The starting design was an 87-residue minibinder draped across an SseB protein N-terminal domain-containing protein from Streptomyces. Its first helix laid aromatic side chains on a hydrophobic patch, a strand paired with the edge of a target sheet, and the remaining helices and loops wrapped further around the surface. All structures and binding outcomes here were computed, not measured.

Target sequence: MTAESGLSAEQAVRLRVHRSQFRTRLGEFRRRRVLVPYGENGAALTVETHGARWLLAFTDEAALARYARARAEAGRTWRYRAVWGAAVLDAGVSAVAEAGLPCGVLVDAGDGERGMVLPPVVGIVPEAVAVNGPEIGTGTRVVGVLDMDSGAEAG

Starting binder sequence: SSDSFFSLFGGDVEEGSIDVDEDEMTEEERERLRERRRRERETGETTEERIFPEQLAGQQDIPPYNEMSEEQFREMLRKMGDGFFPQ

Each mutant was made from the best design so far and compared with it. Substituted positions always belong to the binder.

The first mutant, with valine in place of Arg36, was predicted to keep the strength of the starting design. This second-helix arginine had only grazed the target's Ala70, and valine made no lasting contact, so little seemed to be at stake. It was not kept.

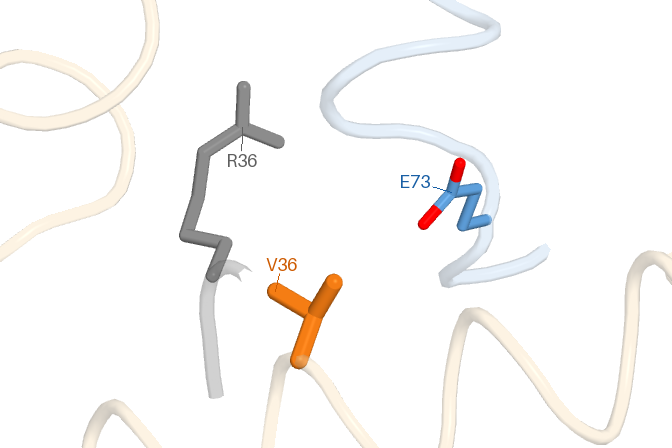
Valine in place of Arg36 near target Glu73, with the old side chain gray, the new one orange and the target blue. Throughout, dashed lines are the polar contacts of just the one model drawn; the discussion ignores those that don't recur across predictions.

With serine in place of Val13, phenylalanine in place of Gln60 and leucine in place of Glu70, predicted binding improved. On the strand, serine gave up the target's Val83 but hydrogen-bonded to its Arg81. Two previously idle positions joined the interface: Phe60 against target Phe22, and Leu70 against target His50. Added nonpolar contact may have helped, although the pose also shifted and no substitution was isolated. All three were carried forward.

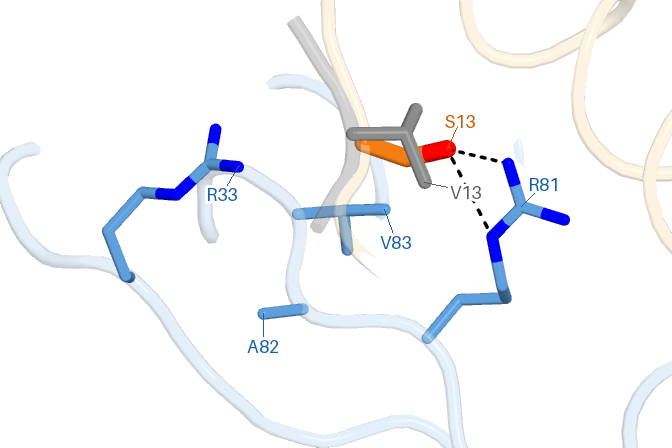
Serine in place of Val13, with target Arg33, Arg81, Ala82 and Val83.

For predicted binding, glutamine in place of both Glu22 and Arg36 was inconsequential. Loop residue 22 still rested on the target's Ala74, and residue 36 kept a hydrogen bond to the backbone of target Ala70. Neither contact evidently needed a charge. The pair was dropped.

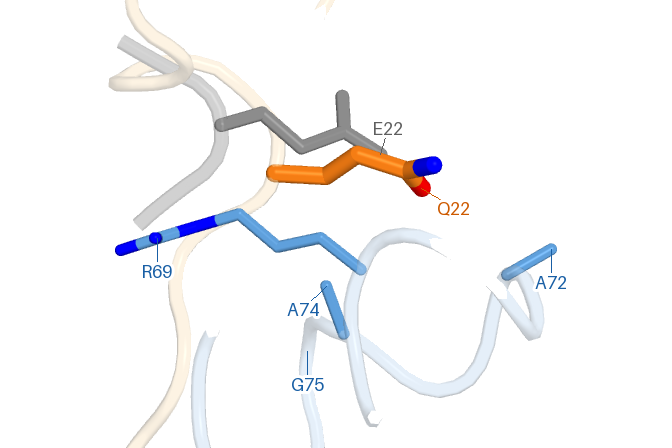
Glutamine in place of Glu22, with target Arg69, Ala72, Ala74 and Gly75.

Given methionine in place of Gln55 and leucine in place of Gln59, modelled binding stayed level. These third-helix glutamines had hydrogen-bonded to the target backbone at Val107, Gly110 and Val117. Their replacements instead packed around target Val117, with Leu59 reaching Phe22, perhaps offsetting the lost bonds. The glutamines stayed.

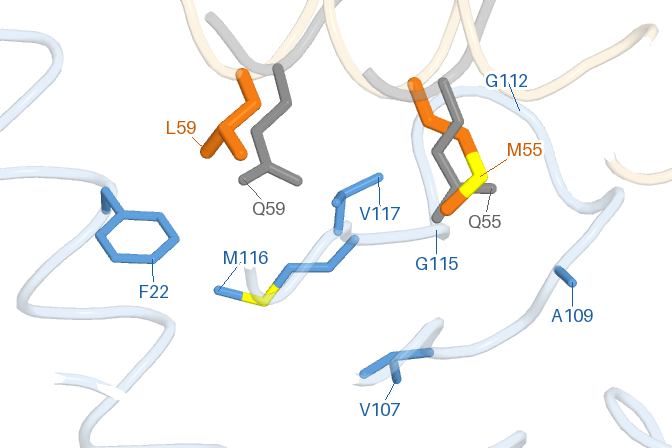
Methionine and leucine in place of Gln55 and Gln59, with target Phe22, Val107, Met116 and Val117.

For tryptophan in place of Phe52 and phenylalanine in place of Tyr65, predicted binding was steady. In the third helix, tryptophan kept the target's His50, Trp54, Leu106 and Val117 but lost Thr49, while loop residue 65 loosened its contact with His50. Neither was adopted here.

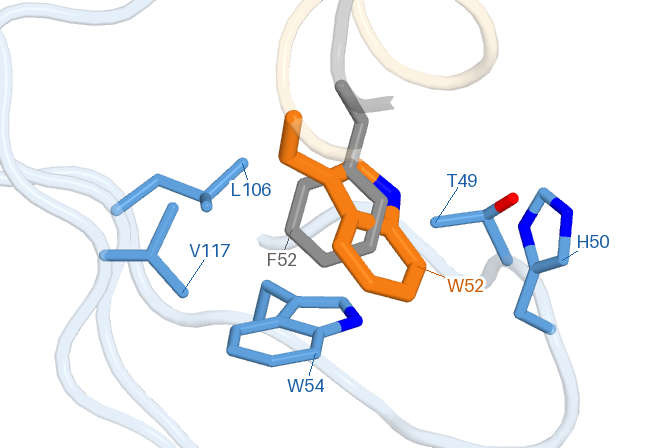
Tryptophan in place of Phe52, with target Thr49, His50, Trp54, Leu106 and Val117.

The mutant with tyrosine in place of Pro53 was predicted to gain strength over the best design so far. Proline had only packed against the target's His50, whereas tyrosine also hydrogen-bonded to it. That bond, or the removal of proline from the third helix, could explain the gain. Tyr53 was carried forward.

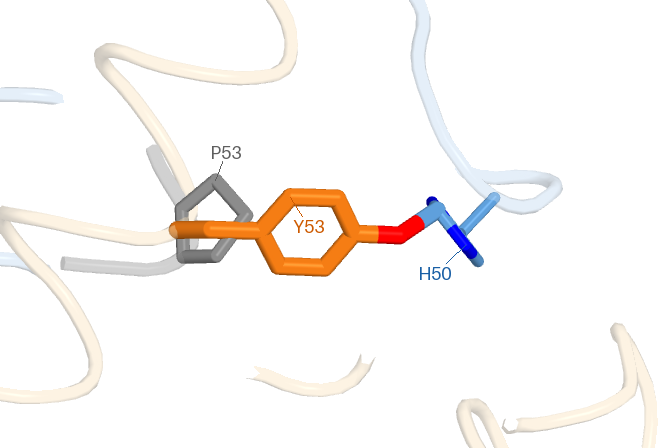
Tyrosine in place of Pro53, with target His50.

With histidine in place of Phe5, arginine in place of Glu14 and leucine in place of Ile18, modelled binding was impaired. Phe5, in the first helix, had covered the target's Gly42, Ala43, Ala44, Ala95 and Val96; the more polar histidine held only Ala43. On the strand, Arg14 forfeited a salt bridge to target Arg33, while Leu18 preserved isoleucine's contacts. The first two seemed the likelier causes, and all were discarded.

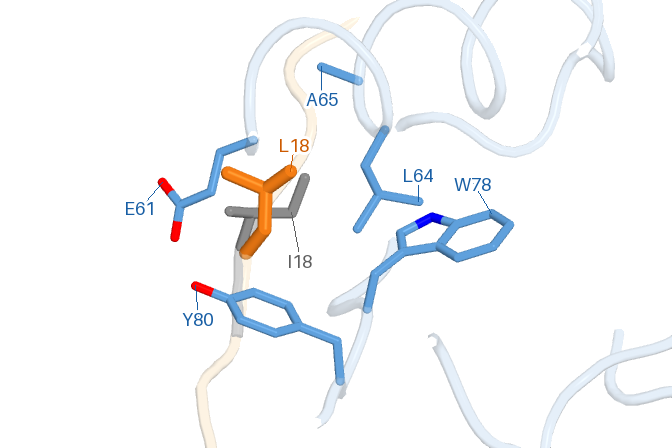
Leucine in place of Ile18, with target Glu61, Leu64, Ala65, Trp78 and Tyr80.

For binding to the target, phenylalanine in place of Tyr65 with glutamate in place of Gly83 was computed to be beneficial. Phe65 settled against the target's His50, which tyrosine had by then only brushed. Glu83, in the fourth helix, kept glycine's backbone hydrogen bond to target Arg19. Glutamate suits helices and arginine neighbours better than glycine does, but these small contact changes left the gain largely unexplained. Both were retained.

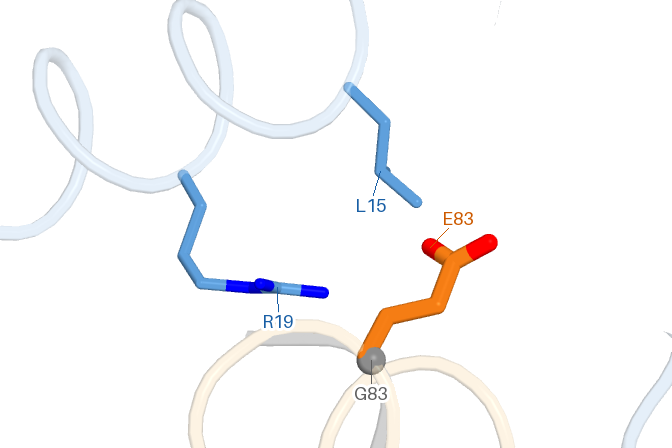
Glutamate in place of Gly83, with target Leu15 and Arg19.

Given glycine in place of Phe5, valine in place of Ile18 and leucine in place of Phe85, predicted binding dropped. Glycine vacated the hydrophobic patch, and valine no longer reached the target's Ala65. Leu85, near the binder's end, still met target Gly123 and Ile124. Losing the Phe5 ring was again a plausible cause, though position 18 had changed both times too. The mutant was rejected.

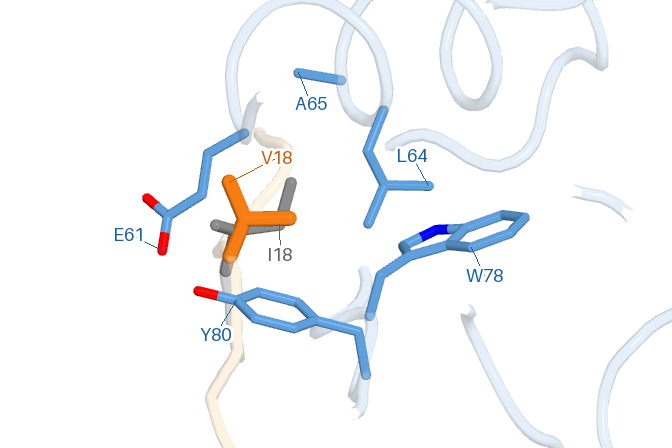
Valine in place of Ile18, with target Glu61, Leu64, Ala65, Trp78 and Tyr80.

For leucine in place of Phe9, glycine in place of Ser17 and isoleucine in place of Phe52, modelled binding held steady. Leu9, in the first helix, exchanged the target's Val88 for Ala91, and Ile52 exchanged its Trp54 for Val47. Gly17 largely let go of target Arg79. Aliphatic side chains apparently could serve at both aromatic sites, but none of the three was kept.

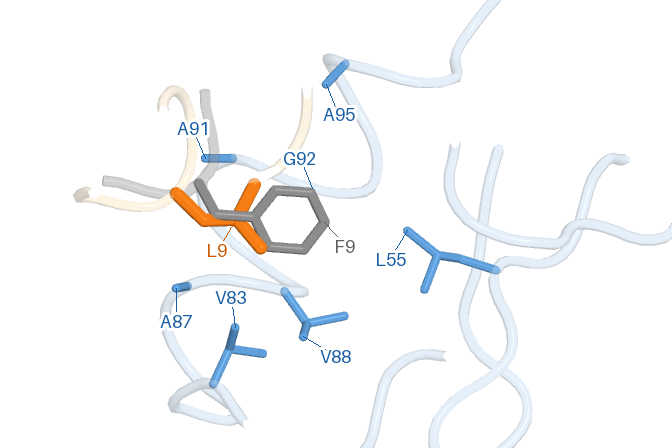
Leucine in place of Phe9, with target Val83, Ala87, Val88, Ala91 and Gly92.

The interaction with tryptophan in place of Phe52 and arginine in place of Leu70 was predicted to strengthen. The larger ring added the target's His50 to its contacts, and arginine's long chain lay along target His50 and Gly51. The binder's Phe65 and Met68 also gained backbone hydrogen bonds to His50. A closer fit around this loop may have been responsible, but tryptophan had brought no gain in its earlier pairing and could not be credited alone. Both were carried forward.

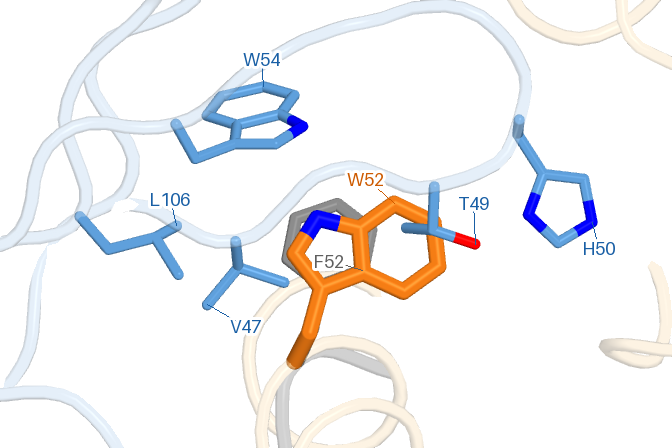
Tryptophan in place of Phe52, with target Val47, Thr49, His50, Trp54 and Leu106.

With serine in place of Thr47 and phenylalanine in place of Glu48, predicted binding was severely impaired. In the third helix, Glu48 had formed a salt bridge with the target's Arg71. Phenylalanine kept the packing and added target Leu106, and serine hydrogen-bonded to Arg71, yet these apparently could not replace the charge pair. Both were discarded.

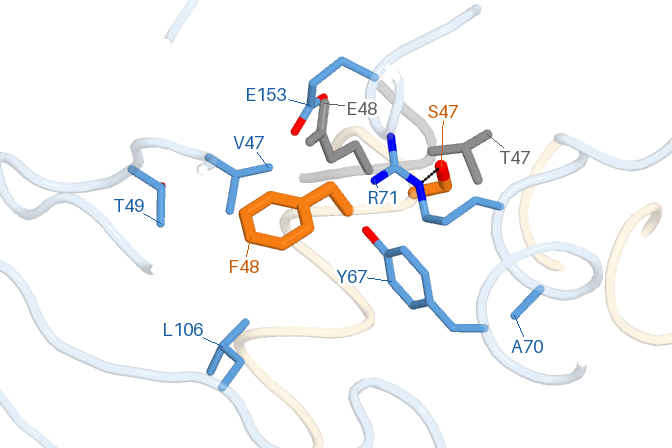
Serine and phenylalanine in place of Thr47 and Glu48, with target Val47, Arg71 and Leu106.

For modelled binding, tyrosine in place of Phe5 with glutamine in place of Arg70 made little difference. Tyrosine covered the same target patch except Ala95, and glutamine still lay on target His50 and Gly51. This suggested that position 5 tolerated a hydroxyl and position 70 needed no positive charge. Neither was adopted.

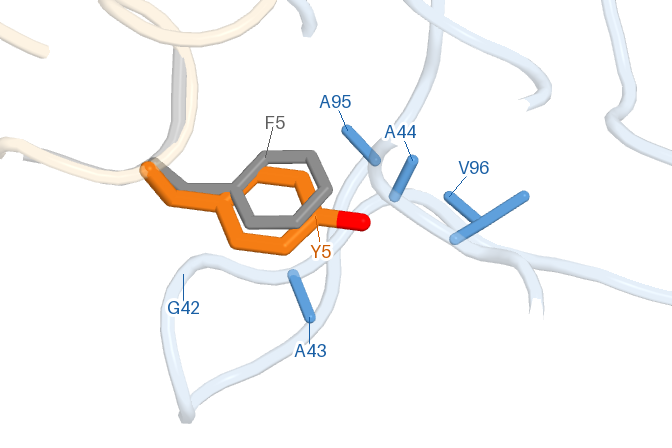
Tyrosine in place of Phe5, with target Gly42, Ala43, Ala44, Ala95 and Val96.

Given lysine in place of Glu29 and glycine in place of Thr47, predicted binding fell sharply. Charge reversal in the second helix removed a salt bridge to the target's Arg69, and the binder's Met25 lost that arginine too. Thr47 had made little contact, but glycine may have loosened its helix. Since both mutants lacking Thr47 fared badly, a role for it remained possible. Neither substitution was kept.

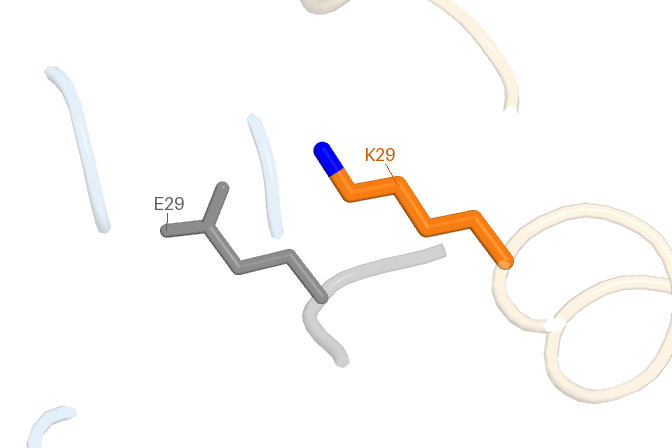
Lysine in place of Glu29, with no target residue close enough to draw.

For glutamate in place of Met68, computed binding was far lower. This loop methionine had packed against the target's His50 and hydrogen-bonded to it through its backbone. Glutamate did neither, and the binder's Phe65 lost its own bond to His50. A charged group probably could not substitute for the nonpolar chain holding this loop against the target. Methionine stayed.

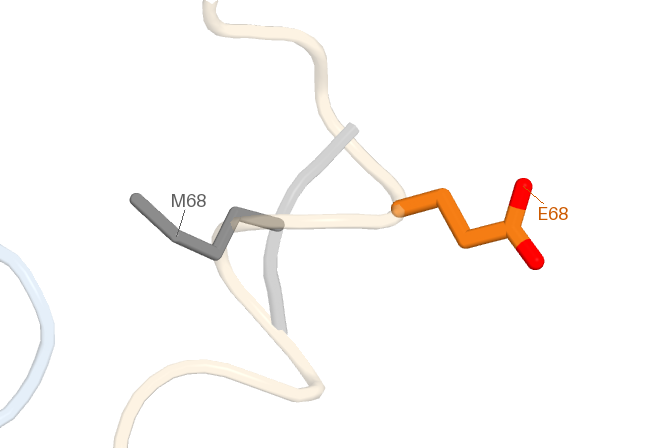
Glutamate in place of Met68, with no target residue close enough to draw.

The mutant with leucine in place of Phe6 and lysine in place of Glu49 was predicted to lose much of its strength. In the first helix, leucine lost the target's Val36 and Ala44, while the binder's Ser2 and Asp3 released target Arg81. Residue 49, in the third helix, only skimmed target Thr49 in either form. The smaller side chain at position 6 seemed the likelier cause, though the charge reversal could have contributed. Both were rejected.

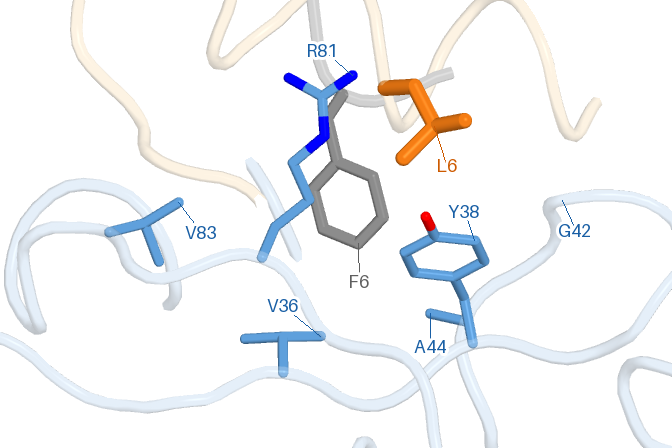
Leucine in place of Phe6, with target Val36, Tyr38, Gly42, Ala44 and Arg81.

The best design overall was the eleventh mutant, carrying Ser13, Trp52, Tyr53, Phe60, Phe65, Arg70 and Glu83. It was predicted to bind far better than the start, with a confidently modelled interface.

Final binder sequence: SSDSFFSLFGGDSEEGSIDVDEDEMTEEERERLRERRRRERETGETTEERIWYEQLAGQFDIPPFNEMSREQFREMLRKMGDEFFPQ

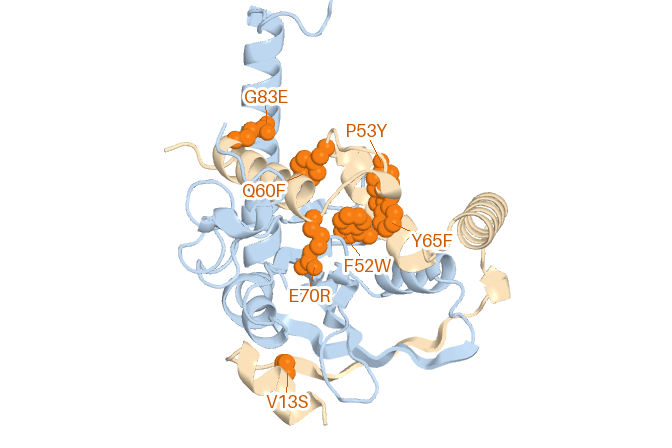
The final complex, with the target pale blue, the binder pale orange and side chains differing from the start as orange spheres.

The predictions favored aromatic rings at binder positions 5 and 6, covering the target's patch around Val36, Ala44 and Val96, and hydrophobic side chains at 9 and 52, where aliphatic ones also served. The binder's strand stayed paired with the target backbone at Trp78, Tyr80 and Ala82. Around the target's His50, the models favored Met68, tyrosine over proline at 53, and a side chain at 70 able to lie along the loop. Acidic residues at 29 and 48 complemented the target's Arg69 and Arg71, while positions 22 and 36 tolerated losing their charge.

The clearest thing to avoid was glutamate at 68. On the evidence of combined substitutions, the predictions also disfavored shrinking Phe5 or Phe6, removing the acids at 29 or 48, and replacing Thr47.